# Mutating a minibinder against a HIT family protein

The target was a HIT family protein from Chitinibacteraceae.

Target sequence: MNSDCVLCSDSGGEILWQDDFCRVVLVDEPGYPGFCRVILKQHTAEFSDLNAQDRQRLMQLVFAVESAIRSTLQPDKVNLASLGNMVPHLHWHLIPRFKEDRHFPAPIWAEAARPEVESKVSAKQLLALRIALQAI

Starting minibinder sequence: GISFEVDDFTFNYPRENDDGTKTLFAFRVIDLDGPDDFAAVRASRTFPASASDAEVEAAVEEVLAELEAQRDALLAAHQ

A model of the two together, with the target as the first chain:
């Protein structure tokens, strides 16, 4: 536990699934419905600091979350990123991308390519995603 | 969580829980009488790790029947 780390002290989003190793959260990011994070519970800065078994365990969960996003939201792409420059605590972003979204084809942290438009993701699809994630 | 569909219900292939049991889970989001009017039906079965493939396969049919009954009751109540 690192008391100065926001991902040690806070959930990092709405928790939809967790075990003793990781949690999966839904992130409220305007313009990017279905944005998820897989967050390691232990405060570990780099992926290579994990042993081989834990690396595999983490990536299997990332795959399960990506599969849930694809099956419920049918995005044009899913972006997977493990950055950690601002919060050096292992977490993977999983971001559903649509060709009409604000930044496509750039990452969501780059300069916007267009104004924000009405989402292609319905409330029904988000409910389906929540249910699918709770069952992983 | 690999998923598959049976009769438009989404099933997650059973995955081992922390206690060694495994759970078959299924759901569907059902449209009601409006563009923002929907609800979910869901059902599950939990098995010991030793459960056979035949036991799990039989549970798919039980879960389907339960989901269909929930859907029918939900639609009848909503009118």
């Amino acid at each position: 536990m690192n008391s100065d780390c926001v991902l040690c002290s806070d959930s990092g989003g709405e928790i939809l699934w967790q075990d003793d190793f990781c949690r999966v959260v839904l992130v409220d990011e305007p313009g990017y419905p279905g944005f998820c994070r897989v967050i390691l519970k232990q405060h570990t800065a780099e992926f290579s600091d994990l042993n081989a078994q834990d690396r595999q365990r983490l990536m299997q969960l990332v795959f399960a979350v990506e599969s849930a996003i694809r099956s419920t939201l049918q995005p044009d792409k899913v972006n997977l990123a493990s950055l950690g420059n601002m919060v050096p605590h292992l977490h993977w972003h999983l971001i559903p991308r649509f060709k009409e979204d604000r930044h496509f084809p750039a990452p969501i942290w780059a300069e916007a390519a267009r104004p924000e438009v009405e989402s292609k993701v319905s409330a029904k699809q988000l409910l389906a995603l929540r249910i699918a994630l709770q069952a992983i | 969580g690999i998923s598959f569909e049976v009769d438009d219900f989404t099933f997650n292939y059973p995955r081992e829980n922390d206690d060694g049991t495994k759970t078959l889970f299924a759901f569907r989001v059902i449209d009601l009488d409006g563009p923002d009017d929907f609800a979910a039906v869901r059902a599950s079965r939990t098995f010991p790790a030793s459960a056979s493939d035949a036991e799990v396969e039989a549970a798919v049919e039980e879960v389907l029947a339960e989901l269909e009954a929930q859907r029918d009751a939900l639609l009848a109540a909503h009118q």

All structures here were generated by a model, and every effect on binding was predicted from those structures rather than measured.

## The binder's strands and the target's C-terminal helix

The first design, N12M, came out far ahead of the starting sequence in the prediction. On the binder's second strand, N12 had only grazed target A132 and A135, and the methionine that replaced it made no lasting contact. The binder shifted, however, bringing its F9 against target K124 and Q125 and its F11 against target T72, while binder D18 moved away from the like charge of target D19. In exchange, binder V29 left target L127, and binder D31 stopped packing against target K124 but kept their salt bridge. The gain probably came from this new placement, and N12M was carried forward as the running best.

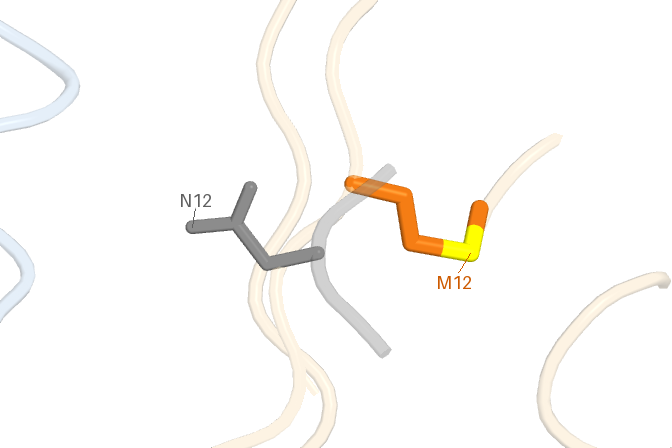
N12M, with the old binder laid onto the new pose, the old side chain in gray and the new one in orange; target residues, blue in close-ups, are too distant to be drawn here. Dashes in these pictures mark polar contacts in a single prediction; only those that persist from model to model count as bonds in the text.

Adding F9T/F27L/R42F gave a design that the calculation strongly disfavored. Where binder F9 had lain against target K124 and Q125, the small, polar threonine only brushed K124. On the fourth strand, L27 kept the phenylalanine's contacts with target A128, I131 and A132. On the fifth, F42 met target A135, whereas R42 had skimmed I131. New contacts elsewhere, including hydrogen bonds to target S71 and the backbone of A132, did not compensate. Losing the aromatic rings at binder positions 9 and 27 may have been costly, but the mutations were not separated.

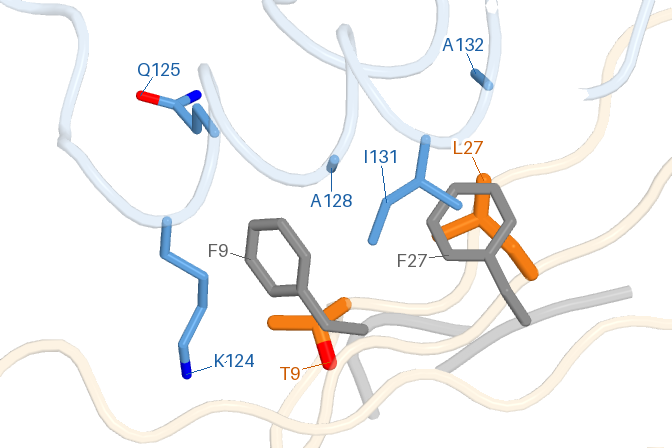
F27L and F9T, with target K124, Q125, A128, I131 and A132.

F9K/F11L/F25S fell far behind the running best in the prediction. Binder F9 had rested on target K124 and Q125, F11 on target T72 and A128, and F25, in the fourth strand, on target A135. With these rings replaced by a charged, a smaller aliphatic and a small polar side chain, the binder could no longer be placed reliably. The combined loss of nonpolar surface was a plausible cause.

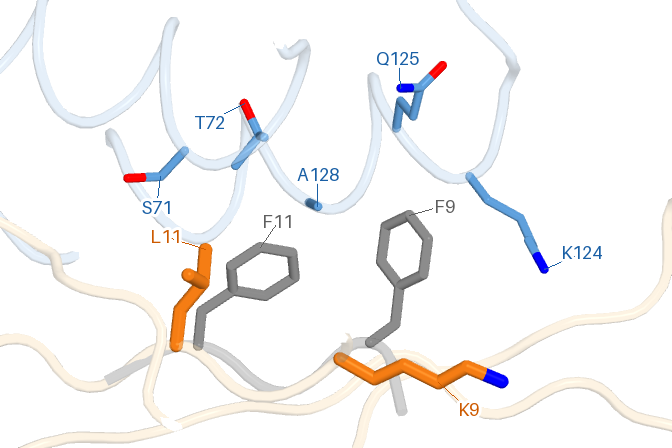
F11L and F9K, with target S71, T72, K124, Q125 and A128.

The calculation also strongly disfavored the single mutation R15E. On the third strand, R15 had made only glancing contact with target A135 and I136, yet the glutamate version had no dependable pose. Such light contacts did not explain so large an effect. Reversing the charge may have created repulsion with acidic groups on the target, or disturbed the binder's own sheet.

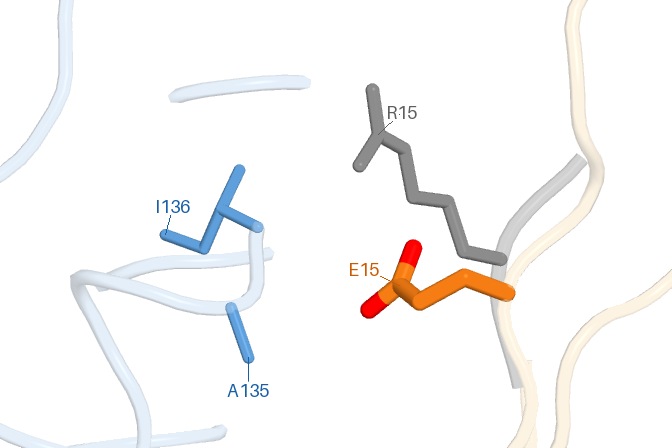
R15E, with target A135 and I136.

Next, G1A/F25L/D31W came out far behind in the prediction. G1, at the binder's N-terminus, had no stable partner, but F25 had covered target A135, and D31, further along the fourth strand, had formed a salt bridge with target K124. Tryptophan could not supply that charge pairing, and leucine offered less surface than phenylalanine. Either might have mattered, though the modelled complex was too uncertain to show new contacts.

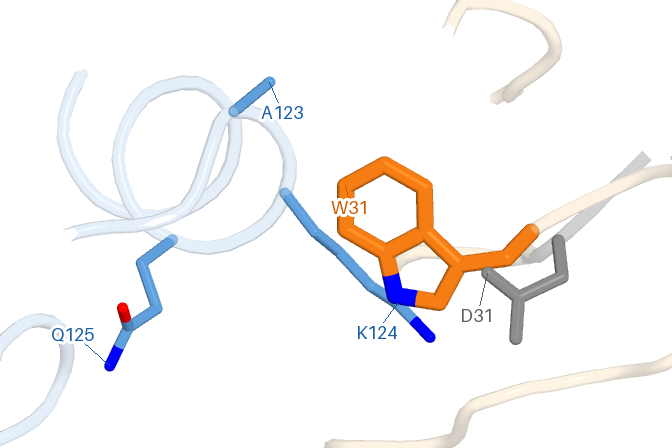
D31W, with the variant laid onto the earlier design's pose beside target A123, K124 and Q125.

F11I/F25D/F38Y was heavily disfavored by the calculation, which found no convincing placement for it. The mutations removed the ring that had touched target T72 and A128, put a carboxylate where F25 had met nonpolar target A135, and added a hydroxyl to F38, the fifth-strand residue lying against target A123, K124 and L127. Burying polar groups without partners is generally costly, which may have contributed here.

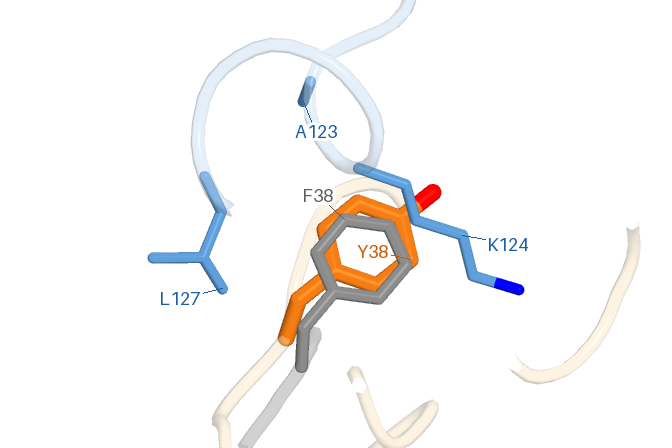
F38Y, with target A123, K124 and L127.

## The N-terminal loop and the face of the sheet

With I2Y, the prediction came out about level with the running best. Neither isoleucine nor tyrosine at this position in the binder's N-terminal loop made a persistent contact with the target, which was consistent with the lack of change. This design was set aside.

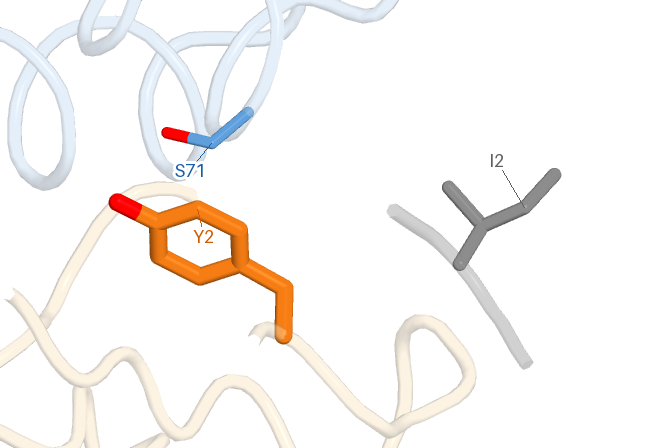
I2Y, with the old binder laid onto the new pose and target S71 drawn.

The design carrying F25Y/F38H/R42P landed far behind in the prediction. Binder F25 had contacted target A135, F38 had lain across target A123, K124 and L127, and R42 had lightly touched target I131; afterwards, no pose could be trusted. Both rings became more polar, and proline, which lacks a backbone NH, may have disrupted the fifth strand. Lost packing and damage to the fold could not be told apart.

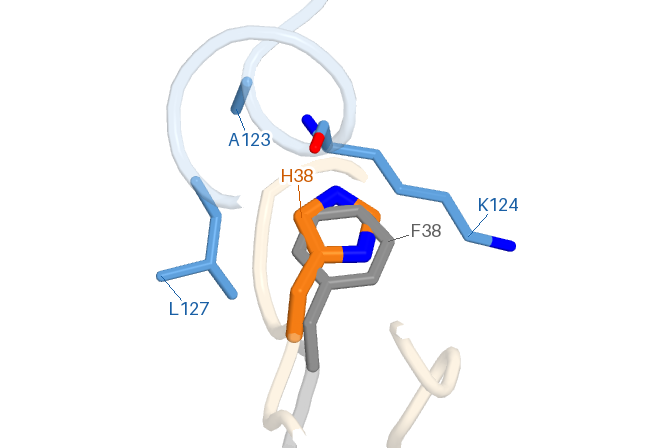
F38H, with target A123, K124 and L127.

F11W/F25V/F38Y was likewise disfavored by a wide margin in the calculation. It enlarged the ring that had faced target T72 and A128, shortened the side chain over target A135, and again added a hydroxyl to the ring beside target A123, K124 and L127. The binder's position became uncertain even though all three replacements remained largely hydrophobic, suggesting that shape mattered as well as nonpolar character.

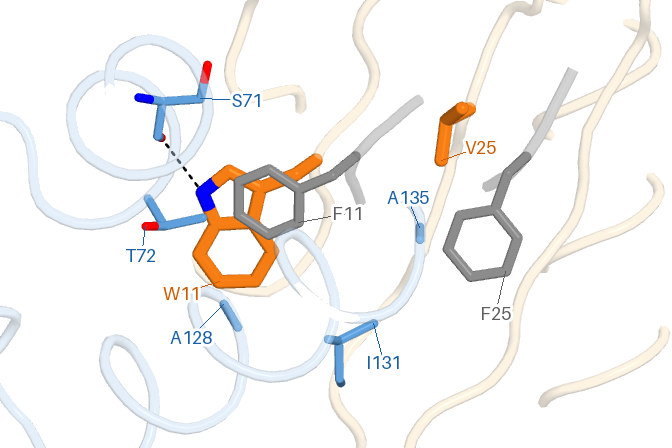
F11W and F25V, with target S71, T72, A128, I131 and A135.

I2Y/A40P/L64A came out ahead in the prediction and became the running best. This time binder Y2 lay against target S67, R70 and S71, a polar stretch of helix suited to a ring that carries a hydroxyl. In the fifth strand, P40 pressed against target I131, which A40 had scarcely reached. Position 64, in the binder's helix, had no regular target contact before or after.

The pose shifted too. Binder M12 now met target S67 and S71, while F9 left target K124 and Q125, F11 left target T72, and binder D18 again approached target D19. Since I2Y alone had made little difference, the gain seemed to require at least one of the other mutations, perhaps through the change in pose. All three were carried forward with N12M.

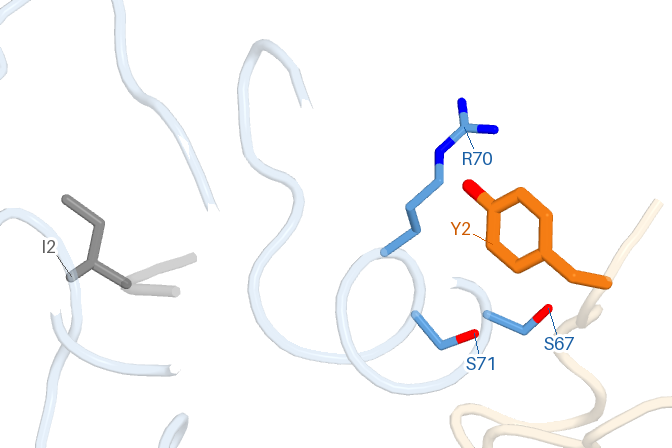
I2Y, with the old binder laid onto the new pose beside target S67, R70 and S71.

## The fourth strand and the outlying surface

The calculation strongly disfavored F27A relative to the new running best. Binder F27 had reached across target T72, A128, I131 and A132, where the small alanines left room for a broad ring. Cut back to a methyl group, it presumably could not fill that space, and the binder lost any well-defined pose. As a lone mutation, this tied the predicted loss directly to position 27.

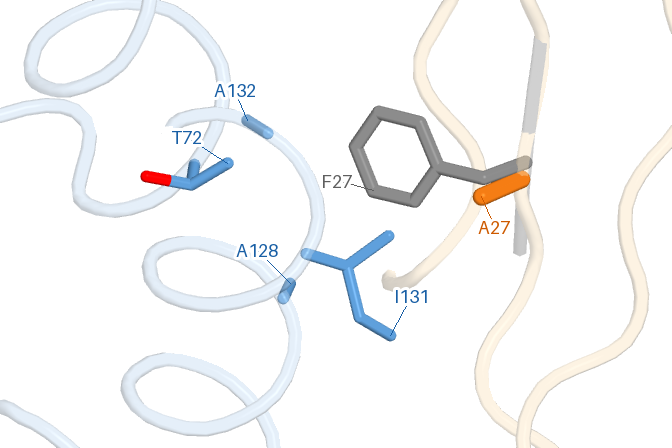
F27A, with target T72, A128, I131 and A132.

D8G/S50D/E68K was neither favored nor disfavored by the calculation. Binder positions 8 and 50 lay in loops and position 68 in the helix, and none engaged the target consistently with either side chain. This set of charge changes away from the interface appeared to be tolerated, but the running best stayed as it was.

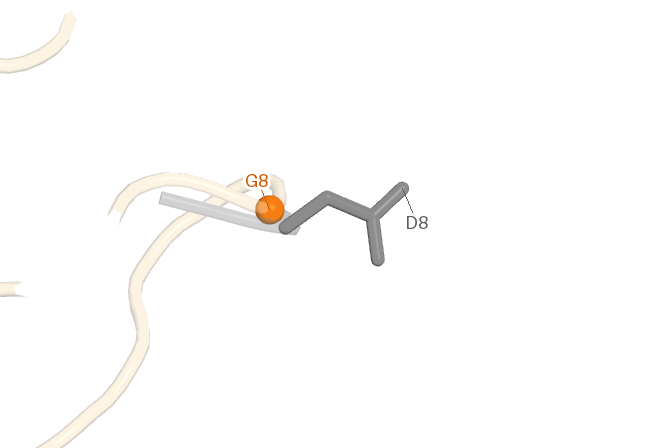
D8G, with no target residue near enough to be drawn.

On its own, E68K also finished about even in the prediction and was not retained. Neither glutamate nor lysine at this site on the binder's helix held a contact with the target, so the reversed charge apparently had little to act on.

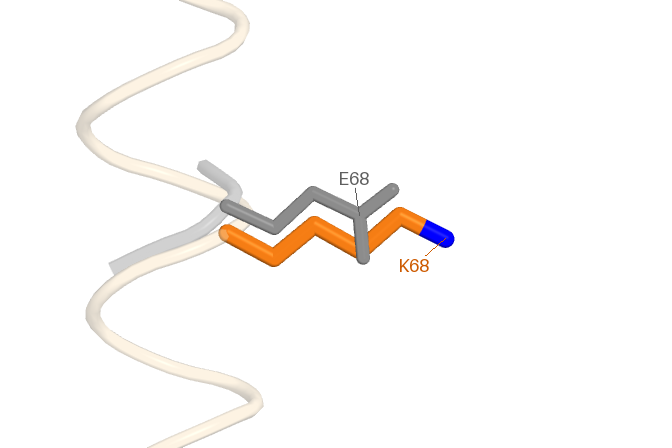
E68K, with no target residue within drawing range.

R15K/F25R/F27V trailed the running best by a long way in the prediction. In the current pose, binder R15 had skimmed target W17, L61, A64 and I136, F25 had covered target I131 and A135, and F27 had filled the neighboring site around target A128 and A132. The mutant could not be positioned with confidence. Lysine preserved the charge at position 15, so the likelier causes were a charged arginine facing a nonpolar patch and a valine too short to replace a ring.

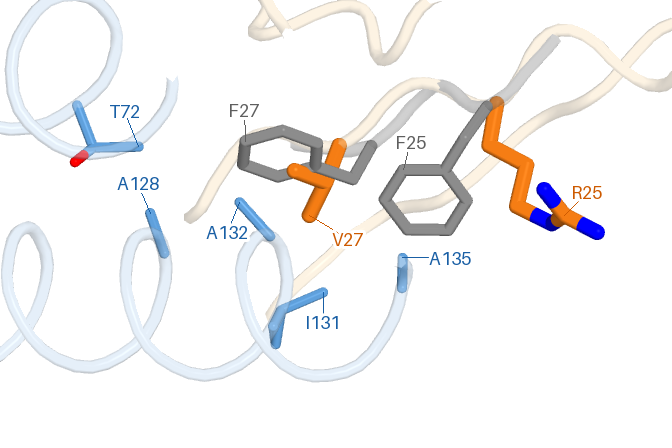
F27V and F25R, with target T72, A128, I131, A132 and A135.

The calculation favored D8G/Y13D/E68K, and all three mutations entered the running best. None of these binder positions had a sustained target contact before or after, so the contacts did not explain the gain. D8G and E68K had already appeared in designs that changed little, which pointed toward Y13D, a swap of an aromatic loop residue for an acidic one. It was never tested alone, however, and might have depended on the others.

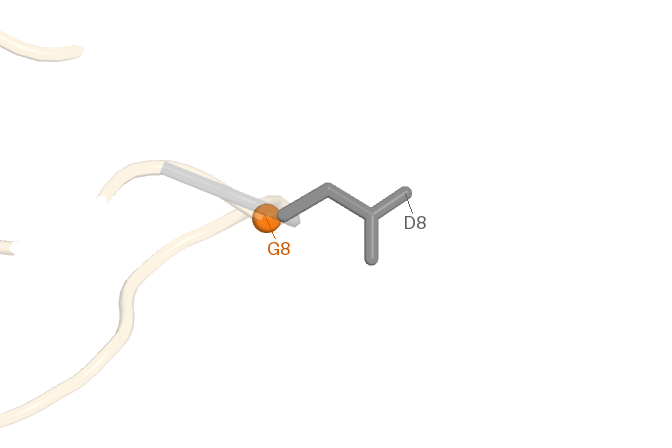
D8G, with no target residue close enough to appear.

## The aromatic contacts across the interface

Y2E/D31F/F38Y came out far behind this running best in the prediction. It removed the binder's ring from target S67, R70 and S71, eliminated the carboxylate paired with target K124, and made the ring beside target A123, K124 and L127 more polar. No reliable pose remained. Every design containing F38Y had fared poorly, but each also altered other contact residues, so the hydroxyl could not be blamed alone.

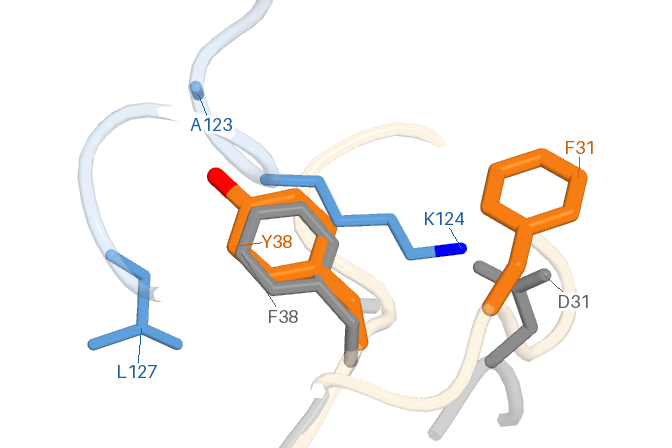
F38Y and D31F, with target A123, K124 and L127.

F25V alone was disfavored by the calculation, though less severely than the combinations that had altered this position. Binder F25 had spanned target I131 and A135, whereas valine reached only A135. Elsewhere, binder M12 traded target S67 for A68, and binder P40 picked up target L127. A small hydrophobic residue thus seemed sufficient to maintain a pose, but lacked the ring's reach. F25 was kept.

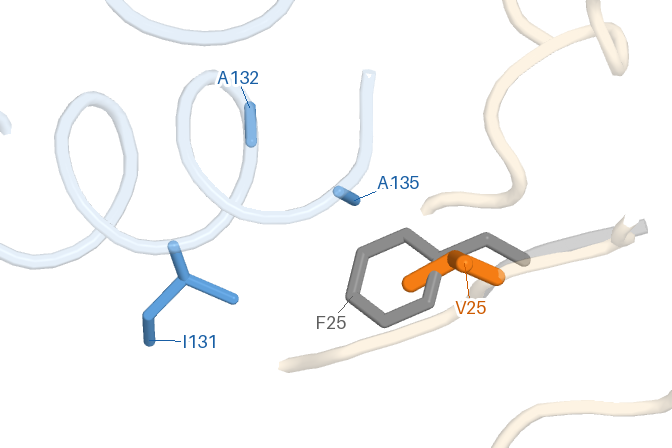
F25V, with target I131, A132 and A135.

With F27V, the design dropped far behind in the prediction. Valine retained target I131 but lost T72, A128 and A132, and a new contact between binder M12 and target A68 did not make up for it. Together with F27A, this suggested that position 27 needed a large side chain as well as a nonpolar one. The same substitution had cost less at position 25, and the running best was again unchanged.

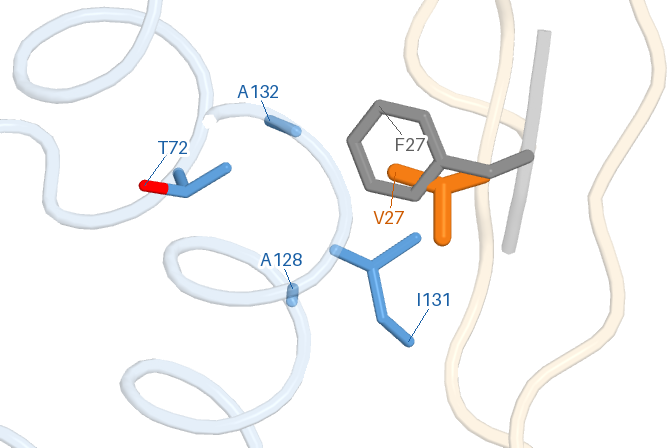
F27V, with target T72, A128, I131 and A132.

## The interface as a whole

The overall best design carried I2Y/D8G/N12M/Y13D/A40P/L64A/E68K. It came out far ahead of the start in the prediction, with a confidently modelled interface.

Its sequence: GYSFEVDGFTFMDPRENDDGTKTLFAFRVIDLDGPDDFAPVRASRTFPASASDAEVEAAVEEVAAELKAQRDALLAAHQ

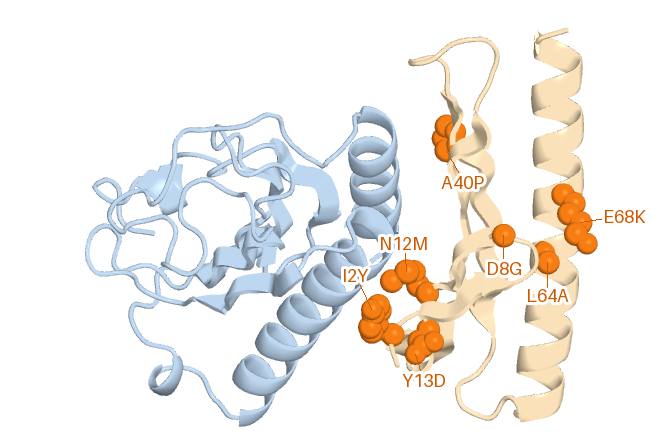
The whole final complex, with the target in pale blue, the binder in pale orange and the side chains that differ from the start as orange spheres.

Against this target, the predictions favored a hydrophobic sheet face laid along the C-terminal helix. The clearest preferences were for phenylalanine at binder position 27, against target T72, A128, I131 and A132, and at position 25, against target I131 and A135. Binder V29 and F38 extended this surface over target K124 and L127, P40 and R42 met target I131, and acidic D31 paired with target K124, although none of these was tested individually.

The favored design also reached the helix around target S67 and S71, using an aromatic Y2, a flexible nonpolar M12 and a hydrogen bond from binder S3 to target S71. Binder D18 formed a salt bridge with target R57, despite lying near the like charge of target D19.

The predictions argued against shrinking binder F25 or F27 and against placing glutamate at position 15. Less directly, they disfavored putting polar or charged groups on the aromatic face and giving up the D31 salt bridge. Every favored step left the binder's phenylalanines intact and changed positions that had made little or no contact with the target.